Designing a minibinder against a PaaI family thioesterase

The target was a PaaI family thioesterase from Kallipyga.

Target sequence: MIKEENLRFRINHNNFGLHIGVECEEVGEGYAEASMKIGEDLTNPYRIAQGGSLVSLADATMALALVYLDEAVTTIDISYHFMDSIKEGGTAYCRAEVANEGKKIVTLKAEVSDGEKILGISTATYYRLGRPMLPEGWEEREK

Starting binder sequence: MSEEERRVRSDELVKRVLESQIAFREFLKKRGLSAEELISKGQAKKYAKLWREFMKEYRARQQ

Structure prediction before any mutation:
Amino acid sequence: MIKEENLRFRINHNNFGLHIGVECEEVGEGYAEASMKIGEDLTNPYRIAQGGSLVSLADATMALALVYLDEAVTTIDISYHFMDSIKEGGTAYCRAEVANEGKKIVTLKAEVSDGEKILGISTATYYRLGRPMLPEGWEEREK
Amino acid sequence: MSEEERRVRSDELVKRVLESQIAFREFLKKRGLSAEELISKGQAKKYAKLWREFMKEYRARQQ
Repeated sequence: MIKEENLRFRINHNNFGLHIGVECEEVGEGYAEASMKIGEDLTNPYRIAQGGSLVSLADATMALALVYLDEAVTTIDISYHFMDSIKEGGTAYCRAEVANEGKKIVTLKAEVSDGEKILGISTATYYRLGRPMLPEGWEEREK
Repeated sequence: MSEEERRVRSDELVKRVLESQIAFREFLKKRGLSAEELISKGQAKKYAKLWREFMKEYRARQQ
């Protein structure tokens, strides 16, 4: 079951995702969807989305899919395969899901699209740290 | 976007997510499944597929 405080923590305090314009669209147990508008600041010299921005969308979306664990996690690796491009002015969409939940390791996969075609696919592994998702004293920081 | 606007959007999303997970567990129950059983049997891939099917139907009803 997803806890309200963990969900708010991940949605409202992923500062890098917020900075690049990642918008959370949906969160489920082991599932998430997010989007990101491709503004000028996310483009390469050819005015298409810089590859790292799409990787960052996938990473942020996969982290949202892990909210259900009620557990702090850390990224072990991310692999991303670029299949197509998206131009400035478009919106990238990501769908992420848990592929395998192990005792220590959780494996995720994600698909990034523009709503019509696949832009890329990603896999990632995360390590379960054995402690709560919220940092100690988090409730005091929210006051 | 203002801080107030961001908070309102966050509150709306959170409410929908909490409500949808209850509805999803009912969706599984009608099919003779439970979230806990799927997780304990290491069937995360099947769980995620069922969630996508659920969300397609759930969103259609919300329109």

All structures and binding outcomes described here were predicted by computer, and none was measured.

The first mutant was R25Y+Y47M+A48G. In the starting binder, R25 on helix 1 lay against target M1 and formed a salt bridge with target E29. On helix 3, Y47 packed against and hydrogen-bonded to the same glutamate, and A48 touched target E97. The combination was predicted to be tolerated, with no real gain, so the starting binder remained the working design. Y25 kept M1 and hydrogen-bonded to E29, M47 still covered E29, and G48 only grazed it. Binder Q21 lost contact with M1. The new side chains may have preserved enough of the old interactions to break even.

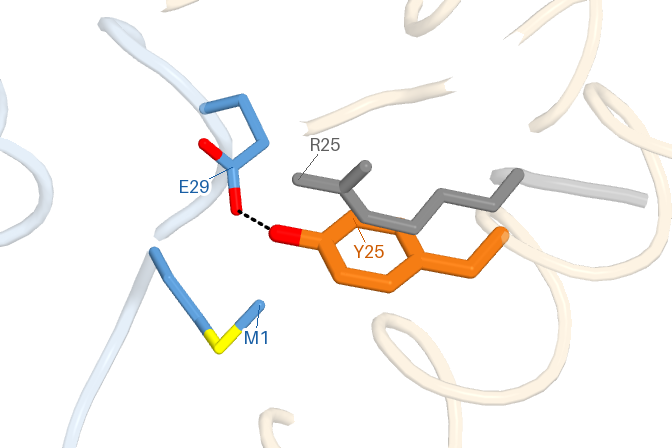
R25Y with target M1 and E29, showing the old side chain in gray, the new one in orange and target residues in blue. Only one of the repeated predictions is pictured each time, with dashes for its possible hydrogen bonds; the discussion ignores those that don't recur across predictions.

Next came R9K+F24W+F27W. R9, on helix 1, only brushed target E23, and neither phenylalanine had a lasting contact with the target. This mutant came out ahead in the prediction and became the working design. K9 formed a salt bridge with E23, W24 just reached target E29, and W27 made no consistent contact. The charge pair is a plausible contributor, but its effect could not be separated from that of the tryptophans.

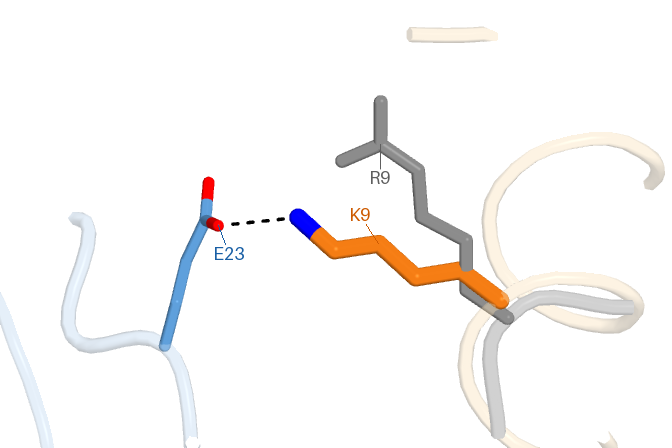
R9K with target E23.

L18D changed a helix 1 leucine that rested against target E4. Predicted affinity fell, and the mutation was dropped. D18 put a negative charge close to E4, and binder V17 lost its contact with target V27. A leucine can lie along the hydrocarbon stem of a glutamate, whereas an aspartate offers little nonpolar surface and probably repelled it.

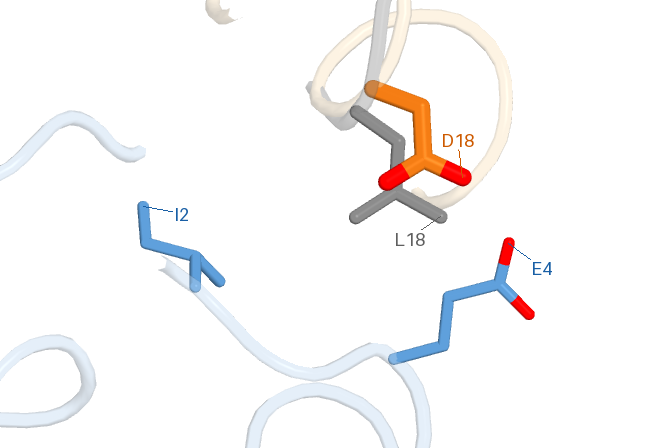
L18D with target I2 and E4.

In Q21L+W24F+Y47Q, the original Q21 touched target I2, W24 grazed target E29, and Y47 lay against E29 while hydrogen-bonding to its backbone. The modelled interface deteriorated, so the working design stood. L21 kept I2, but F24 had no regular partner and Q47 scarcely reached E29. Binder I39 and A44 also lost target Y68 and A99, respectively. Thinner coverage of E29 may have mattered, though no single mutation could be blamed.

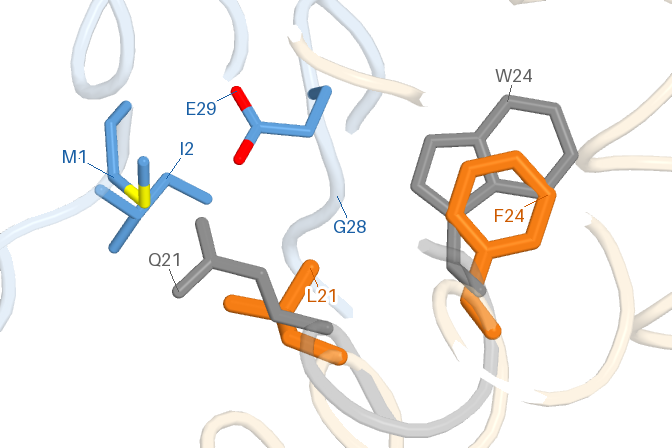
Q21L and W24F with target M1, I2, G28 and E29.

M55R replaced a helix 3 methionine that leaned on target E26. It was predicted to be advantageous and joined the working design. R55 formed a salt bridge with target E33, and binder V17 gained contact with target I2. E26 and E33 make this part of the target's strands acidic, so a long, positively charged side chain probably suited it better than a neutral one.

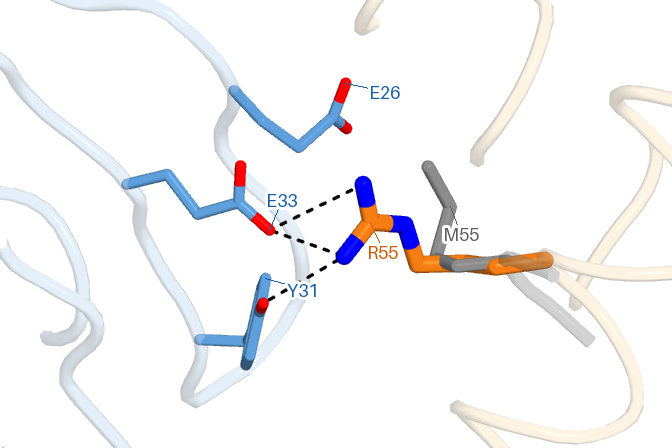
M55R with target E26, Y31 and E33.

S20R+Y47S+Q63R altered a serine that made slight contact with target E26, the tyrosine that held target E29, and a terminal glutamine with no stable partner. Predicted affinity fell sharply, and the mutant was discarded. R20 gained a salt bridge with E26 and a hydrogen bond to the backbone of target V27, but neither S47 nor R63 engaged the target. Binder V17 lost target I2, and binder I39 shifted from target V98 to E101. Losing the tyrosine may have outweighed the new bonds, although the mutations were not tested separately.

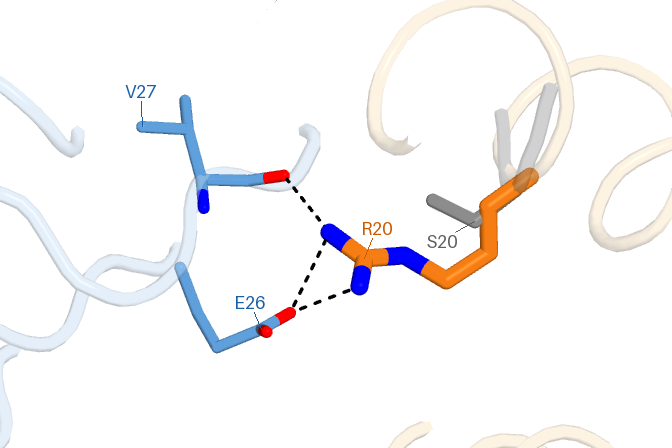
S20R with target E26 and V27.

A48Q lengthened a helix 3 residue that had only skimmed target E97. The modelled interface improved, and the working design took on the mutation. Q48 lay against E97 and hydrogen-bonded to the backbone of target G30 and V98. Its amide apparently linked a loop and a strand of the target through polar groups that alanine's methyl could not use.

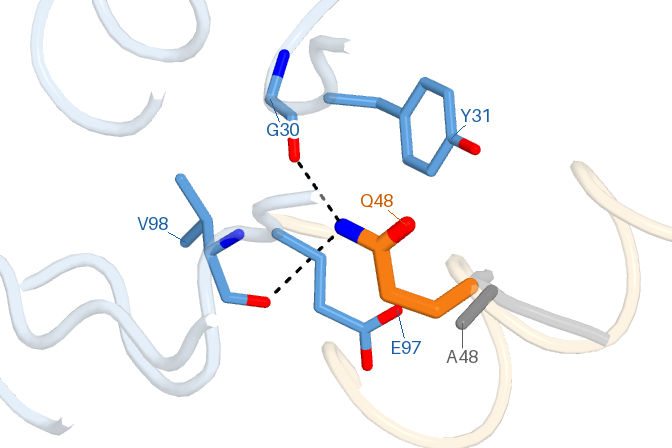
A48Q with target G30, Y31, E97 and V98.

K9N+L13I+R25D changed three contacts along helix 1: the salt bridge from K9 to target E23, the packing of L13 against target I11 and C24, and the hold of R25 on target M1 and E29. The mutant came out far behind in the prediction and was rejected. The binder could not be placed reliably, so no new contacts could be read. Removing two positive charges and adding a negative one opposite an acidic surface is a likely cause, though the branched isoleucine may also have fitted poorly.

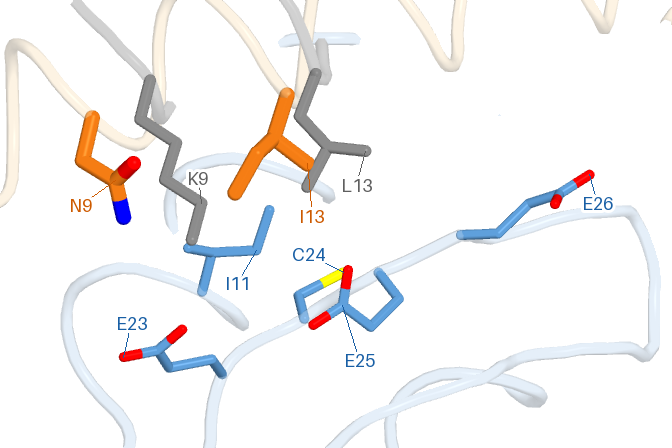
L13I and K9N with target I11, E23, C24, E25 and E26.

L18F returned to the leucine that now touched both I2 and E4 of the target. It was predicted to be severely damaging and was not kept. F18 retained both partners and added target K3, but binder V17 lost I2, and binder Q21 lost both target M1 and its hydrogen bond to the I2 backbone. The ring seems to have disturbed its neighbors' hold on the target's N-terminus. Together with L18D, this suggested that both size and nonpolar character mattered here.

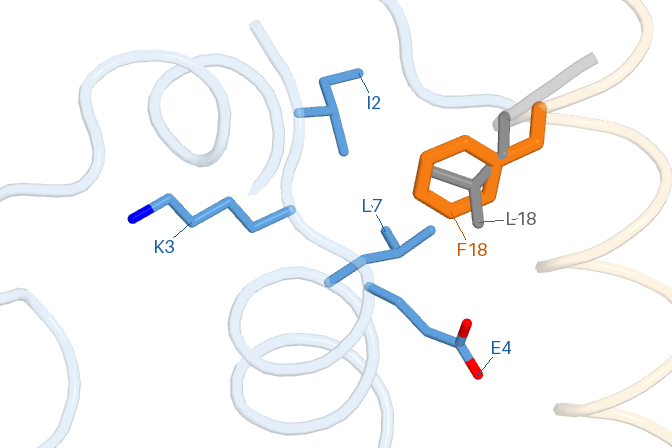
L18F with target I2, K3, E4 and L7.

S10E replaced a helix 1 serine that hydrogen-bonded to target N12. Predicted affinity stayed about level, and the working design kept serine. E10 preserved the bond to N12 and added a salt bridge with target R8. That arginine already had a partner in binder D11, so a second acid may have offered little beyond the cost of shedding its water.

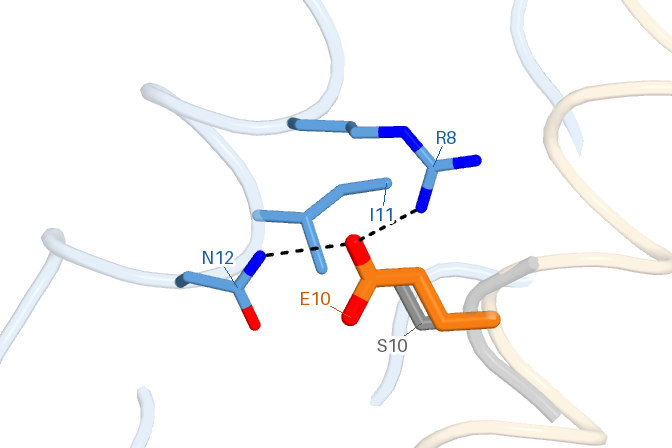
S10E with target R8, I11 and N12.

A44P altered a helix 3 alanine that sat against target A99. The mutant came out behind in the prediction, so alanine stayed. P44 still touched A99, and the contacts did not explain the decline. Proline restricts the backbone and lacks an amide hydrogen, so it may have strained the local structure.

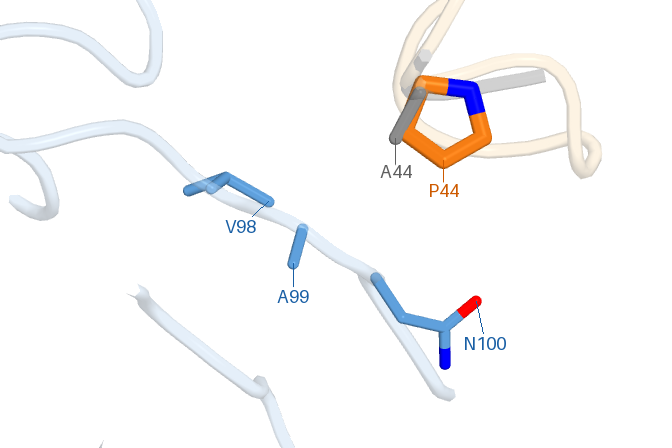
A44P with target V98, A99 and N100.

Y47W enlarged the ring that covered target E29 and hydrogen-bonded to its backbone. The modelled interface deteriorated, and the mutation was set aside. W47 touched target E29 and G30 but lacked the hydrogen bond. Binder R59 gained a salt bridge with target E26, while binder I39 lost target V98. Tyrosine's fit and hydroxyl were probably worth more than added surface, though the bond was not indispensable, since M47 had been tolerated in combination.

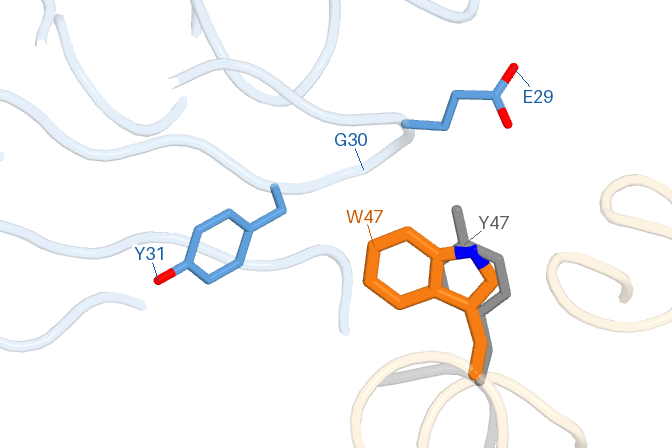
Y47W with target E29, G30 and Y31.

V14A shortened a helix 1 valine nestled among E4, L7 and R8 on a target helix. It was predicted to be damaging, and valine was retained. A14 made only glancing contact with all three, and a new contact between binder E3 and target K143 did not compensate. Removing two methyl groups likely left this spot underfilled.

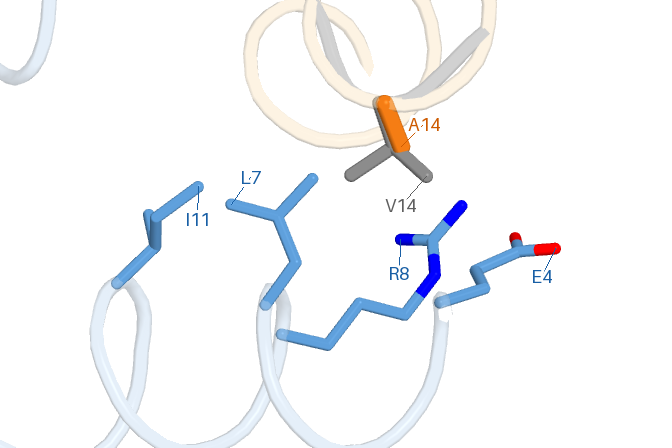
V14A with target E4, L7, R8 and I11.

V14I+W24F changed the same valine, along with the tryptophan that grazed target E29. Predicted affinity dropped steeply, and neither mutation was adopted. I14 kept target L7 and R8 but traded E4 for I11, and F24 had no persistent contact. Binder Y47 gained a hydrogen bond to E29, while binder V17, Q21 and I39 lost target I2, E29 and V98, respectively. The larger isoleucine may have shifted helix 1, but W24F had now appeared in two unfavorable mutants and could also have contributed.

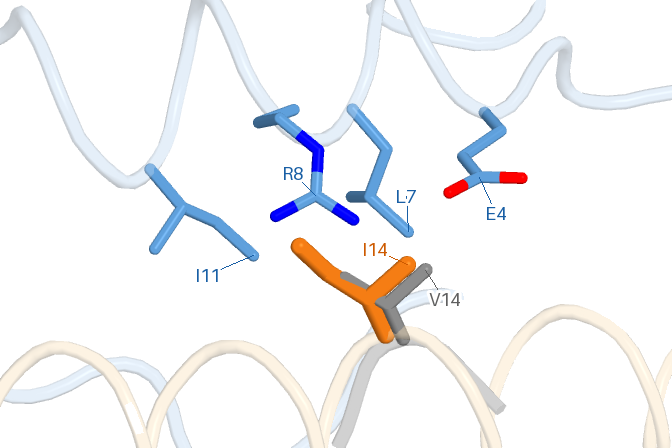
V14I with target E4, L7, R8 and I11.

R25Q+R55Y replaced two arginines: R25, which touched target M1 and paired with target E29, and R55, which paired with target E33. The pair was predicted to be strongly damaging and was not carried forward. Q25 only brushed M1, and Y55 rested on target E26, with both salt bridges gone. Neighboring contacts rearranged, and binder Q21 gained a hydrogen bond to E29 but lost M1. Weaker charge complementarity is a likely explanation, consistent with the earlier benefit of M55R, though the two mutations' shares were unknown.

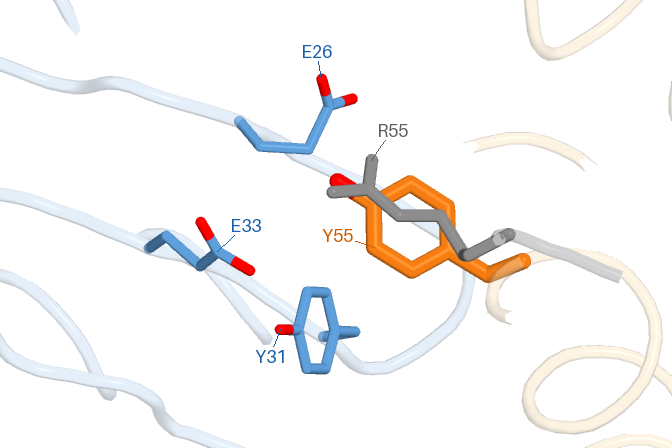
R55Y with target E26, Y31 and E33.

V14Y+L18H put rings in place of the valine touching target E4, L7 and R8 and the leucine touching target I2 and E4. This mutant came out behind in the prediction, leaving the working design unchanged. Y14 kept E4 and L7 but lost R8, and H18 only skimmed target M1. Binder S10 gained a hydrogen bond to R8, but binder D11 came close to the like-charged E4. Helix 1 seems to have settled differently around side chains that fitted less well than the compact aliphatic pair.

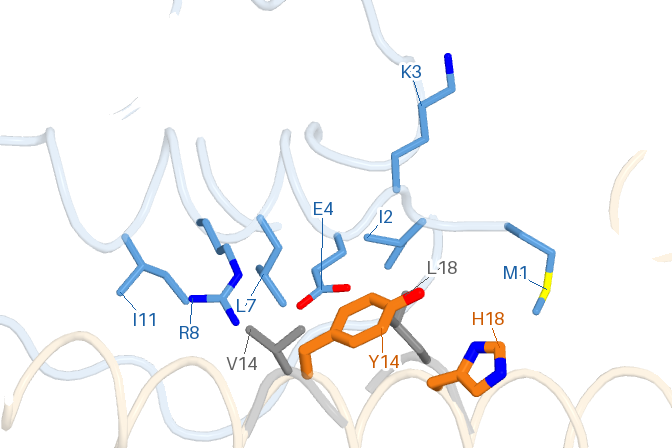
V14Y and L18H with target M1, I2, K3, E4, L7, R8 and I11.

V17T+A35V changed a helix 1 valine touching target I2, L7 and V27 and a helix 2 alanine that just reached target E29. Predicted affinity rose, and both mutations entered the working design. T17, similar in shape to valine, kept all three partners, while V35 made fuller contact with E29. Binder R59 switched its salt bridge from target E33 to E26. The added packing at position 35 may have helped, but neither mutation was tested alone.

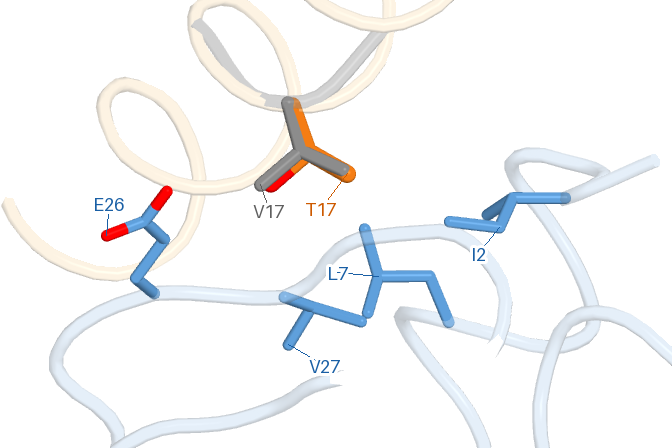
V17T with target I2, L7, E26 and V27.

A44R placed a long, charged side chain where alanine met target A99. The modelled interface deteriorated, and alanine was kept. R44 touched target V98 and A99 and formed a salt bridge with target E101, but binder V35 lost target E29, and binder I39 lost target Y68 and V98. The arginine probably displaced helix 2 from its contacts. As with proline, a larger residue fitted this position less well than alanine.

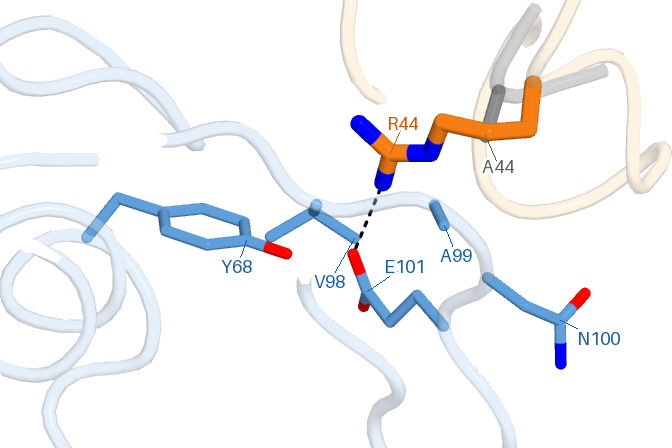
A44R with target Y68, V98, A99, N100 and E101.

The best design carried R9K+V17T+F24W+F27W+A35V+A48Q+M55R. It came out far ahead of the starting binder in the prediction, with a confidently modelled interface.

Final binder sequence: MSEEERRVKSDELVKRTLESQIAWREWLKKRGLSVEELISKGQAKKYQKLWREFRKEYRARQQ

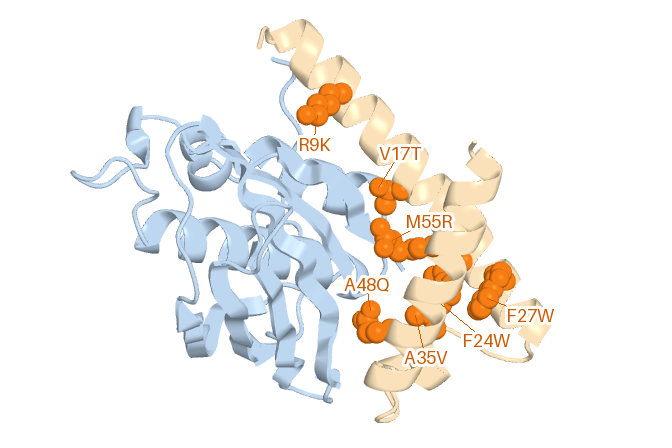
The final complex, with the target in pale blue, the binder in pale orange and the side chains that differ from the start as orange spheres.

For this target, the predictions favored closely fitting side chains along helix 1. Binder L13 covered target I11 and C24, while V14, T17 and L18 met the patch formed by target I2, E4, L7, R8 and V27, and Q21 held the I2 backbone. Positions 14 and 18 did best with valine and leucine, and binder I39 and a small A44 seated the binder against target Y68, V98 and A99.

The predictions also favored positive charge facing the target's glutamates, most clearly binder R55 at target E26 and E33. Binder K9, R25, R52 and R59 paired with target E23, E29, E97 and E26, respectively. Backbone hydrogen bonds from binder Y47 and Q48 anchored the target's E29, G30 and V98, with binder W51 lying against target G28 and Y31.

The changes to avoid, on these predictions, were an acid or a large ring at binder position 18, a smaller residue at 14, proline or arginine at 44, tryptophan at 47, and the loss of several basic residues together. A new salt bridge was not enough when it came at the expense of existing packing.